# Designing a minibinder for a MerR-like DNA binding protein

The target is a MerR-like DNA binding protein from Hyphomicrobiales, possibly just one domain of it.

Target sequence: MKLTVTAVAHATGVPPALLMQWVSRGVVSYGEGDEPPAGQGIAAVFGRRRLTQVAITGALTRAGAMPGRAARLAFAFSDRENGVDEDGAFLRRTASELFSSRESFLVAAPTDPPVVVGVPPGTAHSRIVAAACNWTNPPGTLVLHLDPIVLAAFSRAASLH

Starting binder: MSPELAKELRRLIYAVHNIVEGLEDIRNNGRGSEQQYEYIEEQLDFAGRLMERIREIREEERR

A model of the two together, with the target as the first chain:
Amino acid sequence: MKLTVTAVAHATGVPPALLMQWVSRGVVSYGEGDEPPAGQGIAAVFGRRRLTQVAITGALTRAGAMPGRAARLAFAFSDRENGVDEDGAFLRRTASELFSSRESFLVAAPTDPPVVVGVPPGTAHSRIVAAACNWTNPPGTLVLHLDPIVLAAFSRAASLH
Amino acid sequence: MSPELAKELRRLIYAVHNIVEGLEDIRNNGRGSEQQYEYIEEQLDFAGRLMERIREIREEERR
């Protein structure tokens, strides 16, 4: 998957100028699957991992998170291959992929690195909150449902072709 | 093992997985992005804090 700034912006709902500001200020950095511009006037190319990181960063900033923290939280989903189930047991995942047979959540306490939690489909919200709080030390636990954010970003990116 | 200690050990195991996988990615690619190093550093700091908390729990649970 190879996307322009405009394609990522449309897919995620992040304005193109803001996305480029995030990149220029190091809020979001080029990494695996991306092609930084080779020089002035040469367009950058973004891969699947950046698409999901930008989508989640956008959702978190719309919810009030500072962009730097939002992007660091999103990195756990976009670029890392680890998660846990509702009981805290380790789950292997693929970077930028939702769990195939579970719903995916990003969970973080204010001072802790985030974790990607996979729960059985149809799990009640109260049980999801309990699983998140069993992992973290409340209060102040952030819980973000990743599926609608990630699926919307991929769907919009695909519709641009 | 107490539930409190078991929780902190699970969190530590998760952090160690992230640290090892992050370092292996950098080694296999021959370089690492700023985000990869920052994430590893955050996980290392977290793991250190977990070890301190684990020590405190063990001390509190001794008679």
């Amino acid at each position: 998957m190879k996307l322009t700034v405009t394609a990522v912006a449309h897919a995620t709902g992040v304005p193109p100028a803001l996305l480029m500001q995030w990149v220029s200020r190091g809020v979001v950095s080029y990494g695996e699957g991306d092609e930084p511009p080779a020089g002035q006037g040469i367009a950058a190319v973004f891969g699947r991992r950046r698409l999901t990181q930008v989508a989640i960063t956008g959702a978190l900033t719309r919810a009030g998170a500072m962009p730097g923290r939002a992007a660091r939280l999103a990195f756990a989903f976009s670029d890392r291959e680890n998660g846990v189930d509702e009981d805290g047991a380790f789950l292997r995942r693929t970077a930028s992929e939702l769990f195939s047979s579970r719903e995916s959540f990003l969970v973080a306490a204010p001072t802790d690195p985030p974790v990607v939690v996979g729960v059985p489909p149809g799990t009640a919200h109260s049980r999801i909150v309990a699983a998140a709080c069993n992992w973290t030390n409340p209060p102040g636990t952030l819980v973000l449902h990743l599926d609608p954010i990630v699926l919307a970003a991929f769907s919009r990116a695909a519709s641009l072709h | 093992m107490s539930p409190e200690l078991a929780k902190e050990l699970r969190r530590l195991i998760y952090a160690v997985h992230n640290i090892v996988e992050g370092l292996e990615d950098i080694r296999n690619n021959g370089r690492g992005s700023e985000q990869q190093y920052e994430y590893i550093e955050e996980q290392l700091d977290f793991a250190g804090r977990l070890m301190e908390r684990i020590r405190e729990i063990r001390e509190e649970e001794r008679r």

All structures and binding effects here are computed predictions, and none comes from an experiment.

## Round 1: N29->Q

Problem: What's the binding verdict on N29->Q, in the binder's first helix?

Solution: Indifferent: no real change is predicted. Both amides only graze target E32, so extra length seems to offer little. The starting binder remains the reference, the best design so far.

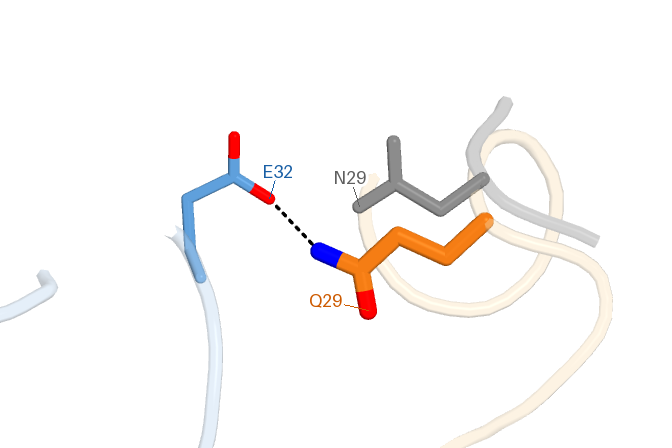
N29->Q near target E32, with the old side chain gray, the new one orange and the target blue. The close-ups each come from a single predicted structure, whose polar contacts are dashed; only those that persist from model to model count as bonds in the text.

## Round 2: Q35->R

Problem: Does Q35->R, in the binder's second helix, help or hurt?

Solution: Neither, by prediction. Glutamine hydrogen-bonds to target Q53 and the S29 backbone, and rests against S29 and F75. Arginine trades this for packing against target R72 and F75, while binder E42 loses its salt bridge to R72. Q35 stays.

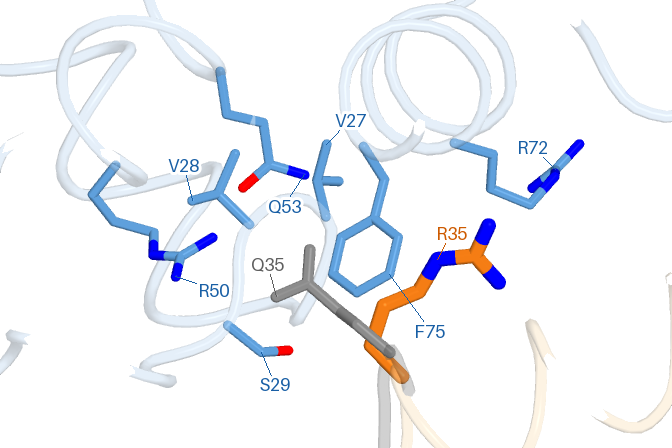
Q35->R with target S29, Q53, R72 and F75.

## Round 3: F46->R

Problem: If F46->R, in the second helix, were the only difference from the reference, would binding remain the same?

Solution: No, it is predicted to decrease. Both side chains lie against target D112 and P113, so contacts alone don't explain the drop. An aromatic ring may suit the proline better than a flexible, charged chain does. F46 stays.

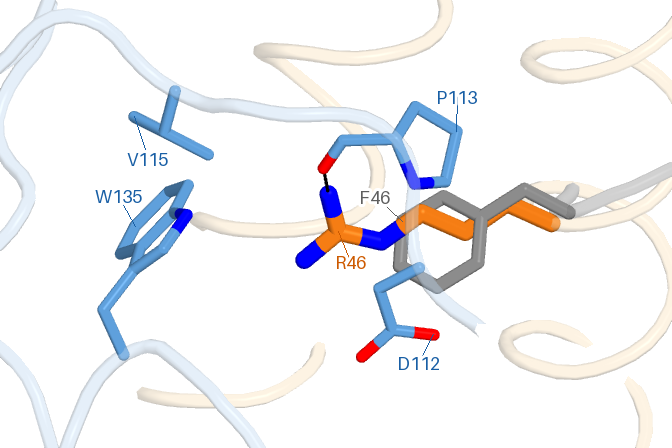
F46->R with target D112, P113, V115 and W135.

## Round 4: Q35->M

Problem: What's the verdict on Q35->M?

Solution: Indifferent: modelled binding holds steady. Methionine gives up glutamine's hydrogen bonds but settles against target A71, R72 and F75, and binder Q36 also reaches F75. Nonpolar contact may offset the lost polar bonds. The reference stands.

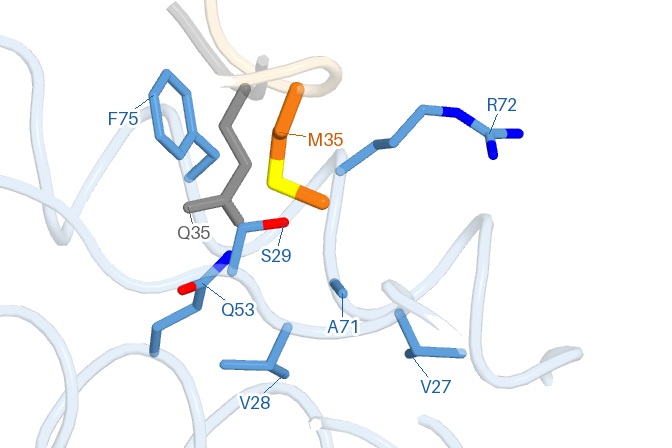
Q35->M with target S29, Q53, A71, R72 and F75.

## Round 5: N29->L

Problem: Does N29->L help or hurt?

Solution: Neither, in the prediction. Leucine, like asparagine, only brushes target E32, apparently finding no nonpolar surface to cover. N29 stays.

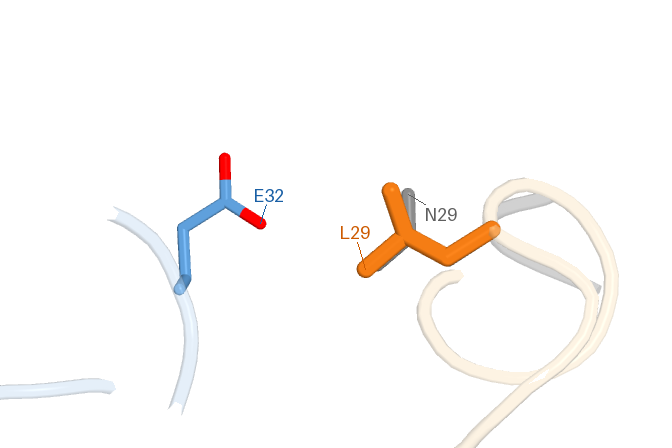
N29->L near target E32.

## Round 6: R49->N

Problem: With only R49->N changed, in the second helix, would binding remain the same?

Solution: Yes, it is expected to stay about level. Arginine forms a salt bridge with target D112 and a hydrogen bond to the T111 backbone, whereas asparagine makes no lasting contact. Those bonds may be worth little because water competes for them. The swap is set aside.

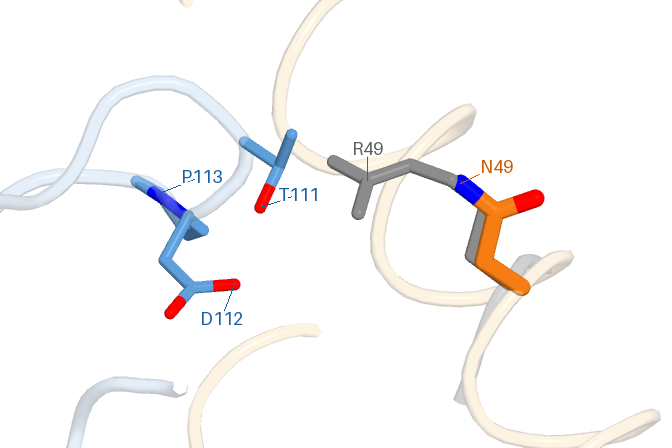
R49->N with target T111, D112 and P113.

## Round 7: Y39->F

Problem: What's the binding verdict on Y39->F, in the second helix?

Solution: Favorable: stronger predicted binding. The ring keeps its contacts with target F75, A76 and R80 and adds P114. Removing the hydroxyl probably lets it fit this largely nonpolar patch without burying a polar group. F39 enters the reference.

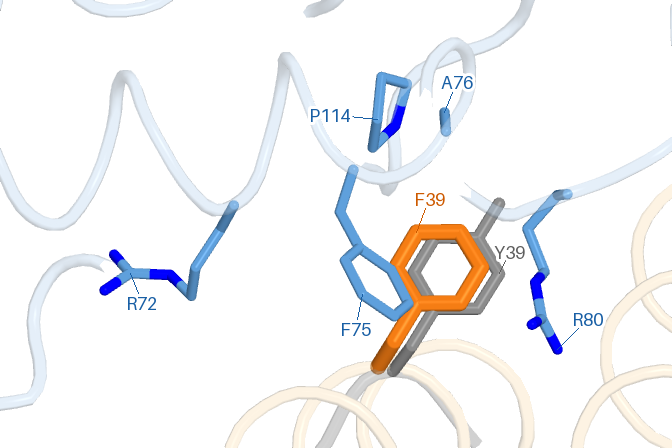
Y39->F with target F75, A76, R80 and P114.

## Round 8: H17->F

Problem: Does H17->F, in the first helix, help or hurt?

Solution: Neither, as computed. Histidine sits against target N82 and F90, while phenylalanine merely skims N82. Binder I13 takes over contact with F90, which may compensate. H17 stays.

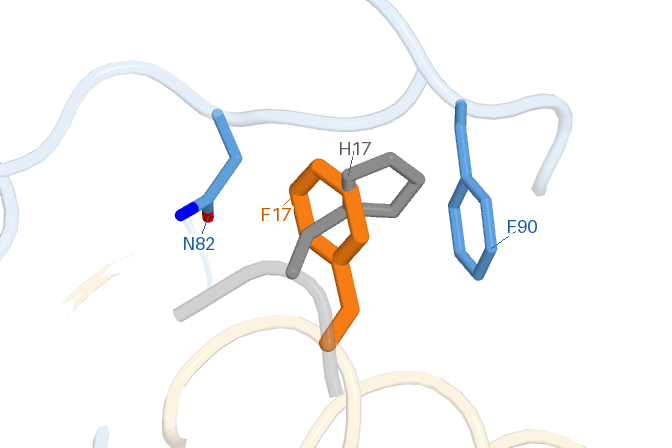
H17->F with target N82 and F90.

## Round 9: Q35->R

Problem: If Q35->R were the only difference from the reference, which now carries F39, would binding remain the same?

Solution: No, predicted binding falls. Arginine leaves target S29 and Q53, bonds to the G26 and V27 backbones, and lies against F75 and R72, close to the latter's positive charge. Repulsion could contribute, but the swap is neutral alongside binder Y39, so any penalty seems to depend on its surroundings. Q35 stays.

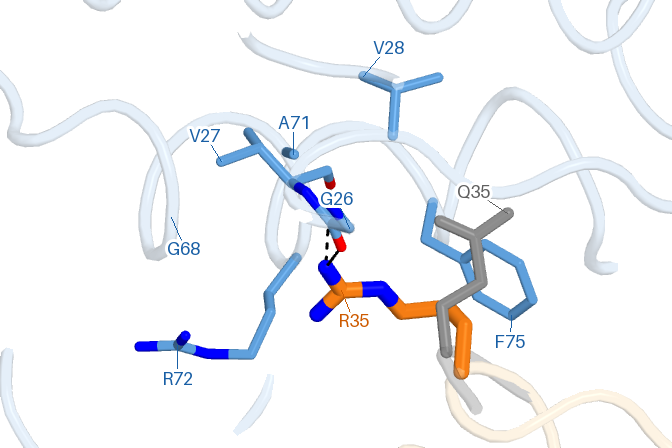
Q35->R with target G26, V27, R72 and F75.

## Round 10: F39->M

Problem: What's the verdict on F39->M?

Solution: Indifferent: predicted binding hardly moves. Methionine loses target R80 but still reaches F75, A76 and P114, suggesting that covering this patch matters more than being aromatic. The reference keeps F39.

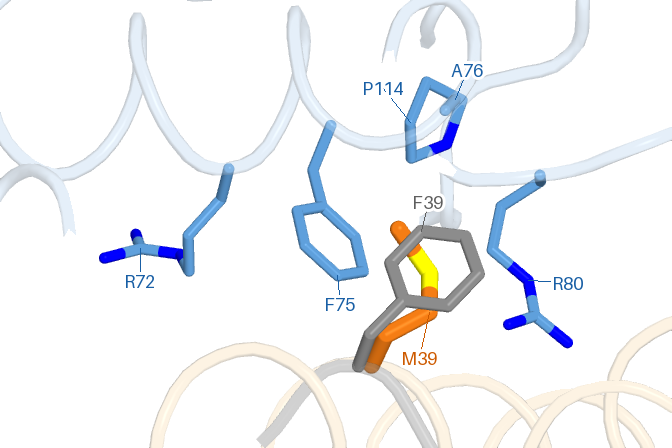
F39->M with target F75, A76, R80 and P114.

## Round 11: F39->L

Problem: Does F39->L help or hurt?

Solution: It hurts predicted binding. Leucine keeps target F75 and picks up R72, but loses A76, R80 and P114. Its shorter, branched chain probably cannot span the patch as phenylalanine and methionine do. F39 stays.

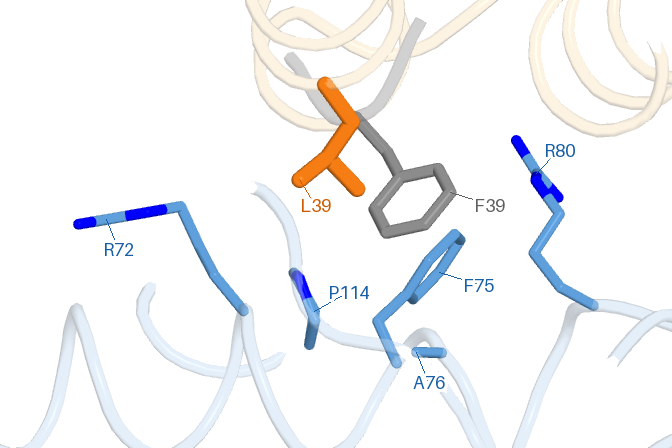
F39->L with target R72, F75, A76, R80 and P114.

## Round 12: E42->Y

Problem: With only E42->Y changed, in the second helix, would binding remain the same?

Solution: No, it is predicted to fall sharply. Glutamate forms a salt bridge with target R72. Tyrosine instead bonds to the target's T111 and D112 backbones and presses against D112 and P113, while binder F39 loses target A76 and P114. Since the bridge also disappears harmlessly in round 2, the bulky ring's disturbance of nearby packing probably adds to the cost. E42 stays.

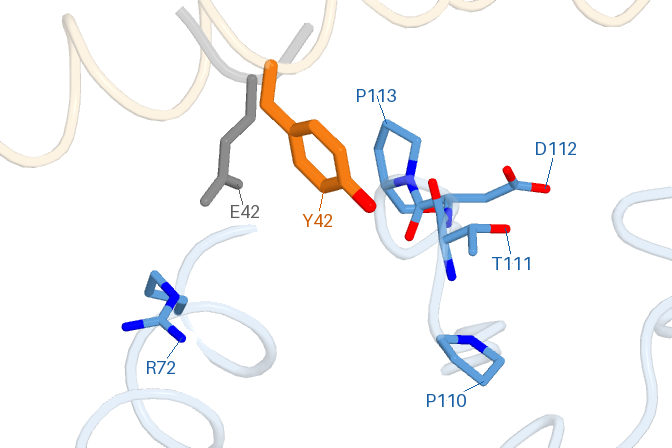
E42->Y with target R72, T111, D112 and P113.

## Round 13: E8->L

Problem: What's the binding verdict on E8->L, in the first helix?

Solution: Favorable: computed binding strengthens. Glutamate has no stable partner, whereas leucine rests against target W135, which binder F46 now also touches. Binder R11 gives up its bonds to target D112 and W135 for contacts with the P113 backbone and V115. A nonpolar cluster around the tryptophan plausibly explains the gain. L8 joins F39 in the reference.

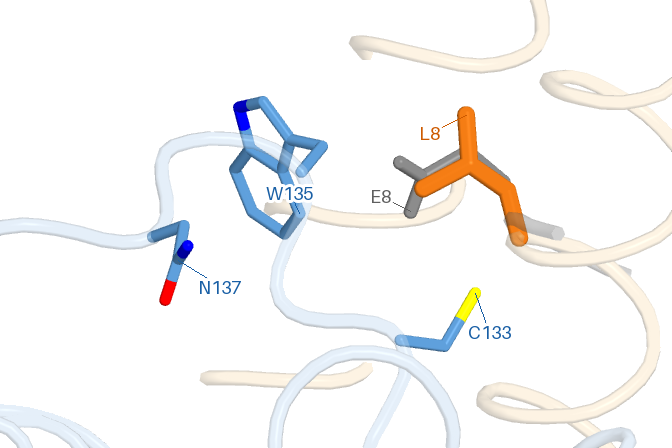
E8->L with target C133, W135 and N137.

## Round 14: L50->A

Problem: Does L50->A, in the second helix, help or hurt?

Solution: Neither, as modelled. Alanine touches target W135 just as leucine does, so the larger side chain appears unnecessary. The reference retains L50.

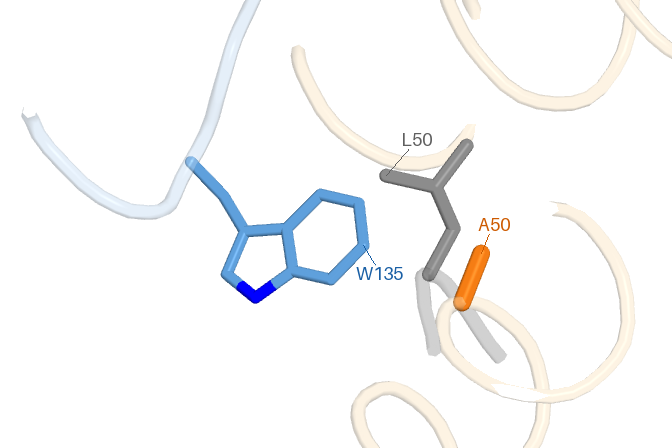
L50->A beside target W135.

## Round 15: N18->G

Problem: If N18->G, in the first helix, were the only difference, would binding remain the same?

Solution: No, it is expected to weaken. Asparagine hydrogen-bonds to target N82, while glycine scarcely reaches R80 or N82. Binder E21 loses its own bond to N82 too. These losses may explain the drop, along with glycine's tendency to loosen helices. N18 stays.

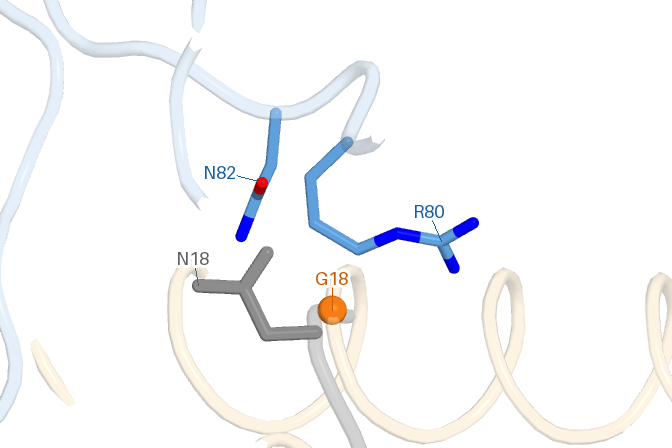
N18->G with target R80 and N82.

## Round 16: Y14->N

Problem: What's the verdict on Y14->N, in the first helix?

Solution: Unfavorable: weaker predicted binding. Tyrosine covers target N82, G83, V84 and V115 and hydrogen-bonds to the V116 backbone. Asparagine only grazes the first four. Lost packing is the likelier cause, since the V116 bond also vanishes without penalty in rounds 8 and 10. Y14 stays.

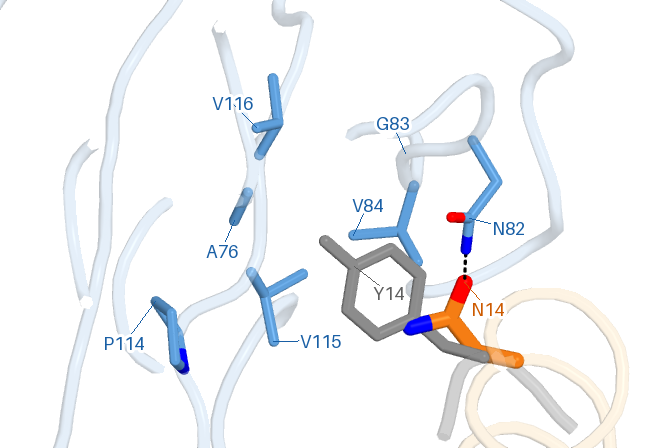
Y14->N with target N82, G83, V84, V115 and V116.

## The resulting design

The best design carries Y39->F and E8->L, and is predicted to bind far better than the starting binder.

Final binder: MSPELAKLLRRLIYAVHNIVEGLEDIRNNGRGSEQQYEFIEEQLDFAGRLMERIREIREEERR

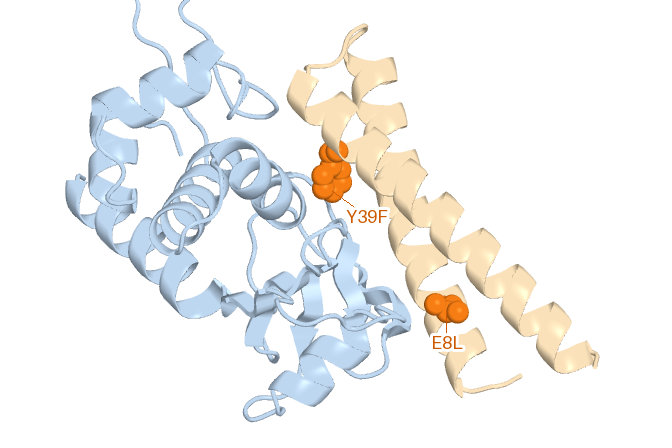
The final complex, with the target pale blue, the binder pale orange and the side chains from E8->L and Y39->F as orange spheres.

## What this target wants from a binder

The predictions favor nonpolar side chains at two places. Binder position 39 needs the reach of phenylalanine or methionine to cover target F75, A76 and P114, and position 8 benefits from leucine against target W135.

They also favor keeping binder Y14's ring across target V84 and V115, binder F46's ring against target P113, binder N18's amide bonded to target N82, and binder E42's negative charge beside target R72. Binder positions 17, 29, 49 and 50 tolerate the swaps tried, without gaining from them.

In the binder, the predictions argue most strongly against tyrosine at 42. They also discourage shrinking 14 to asparagine, glycine at 18, leucine or tyrosine at 39, arginine at 46 and, alongside F39, arginine at 35.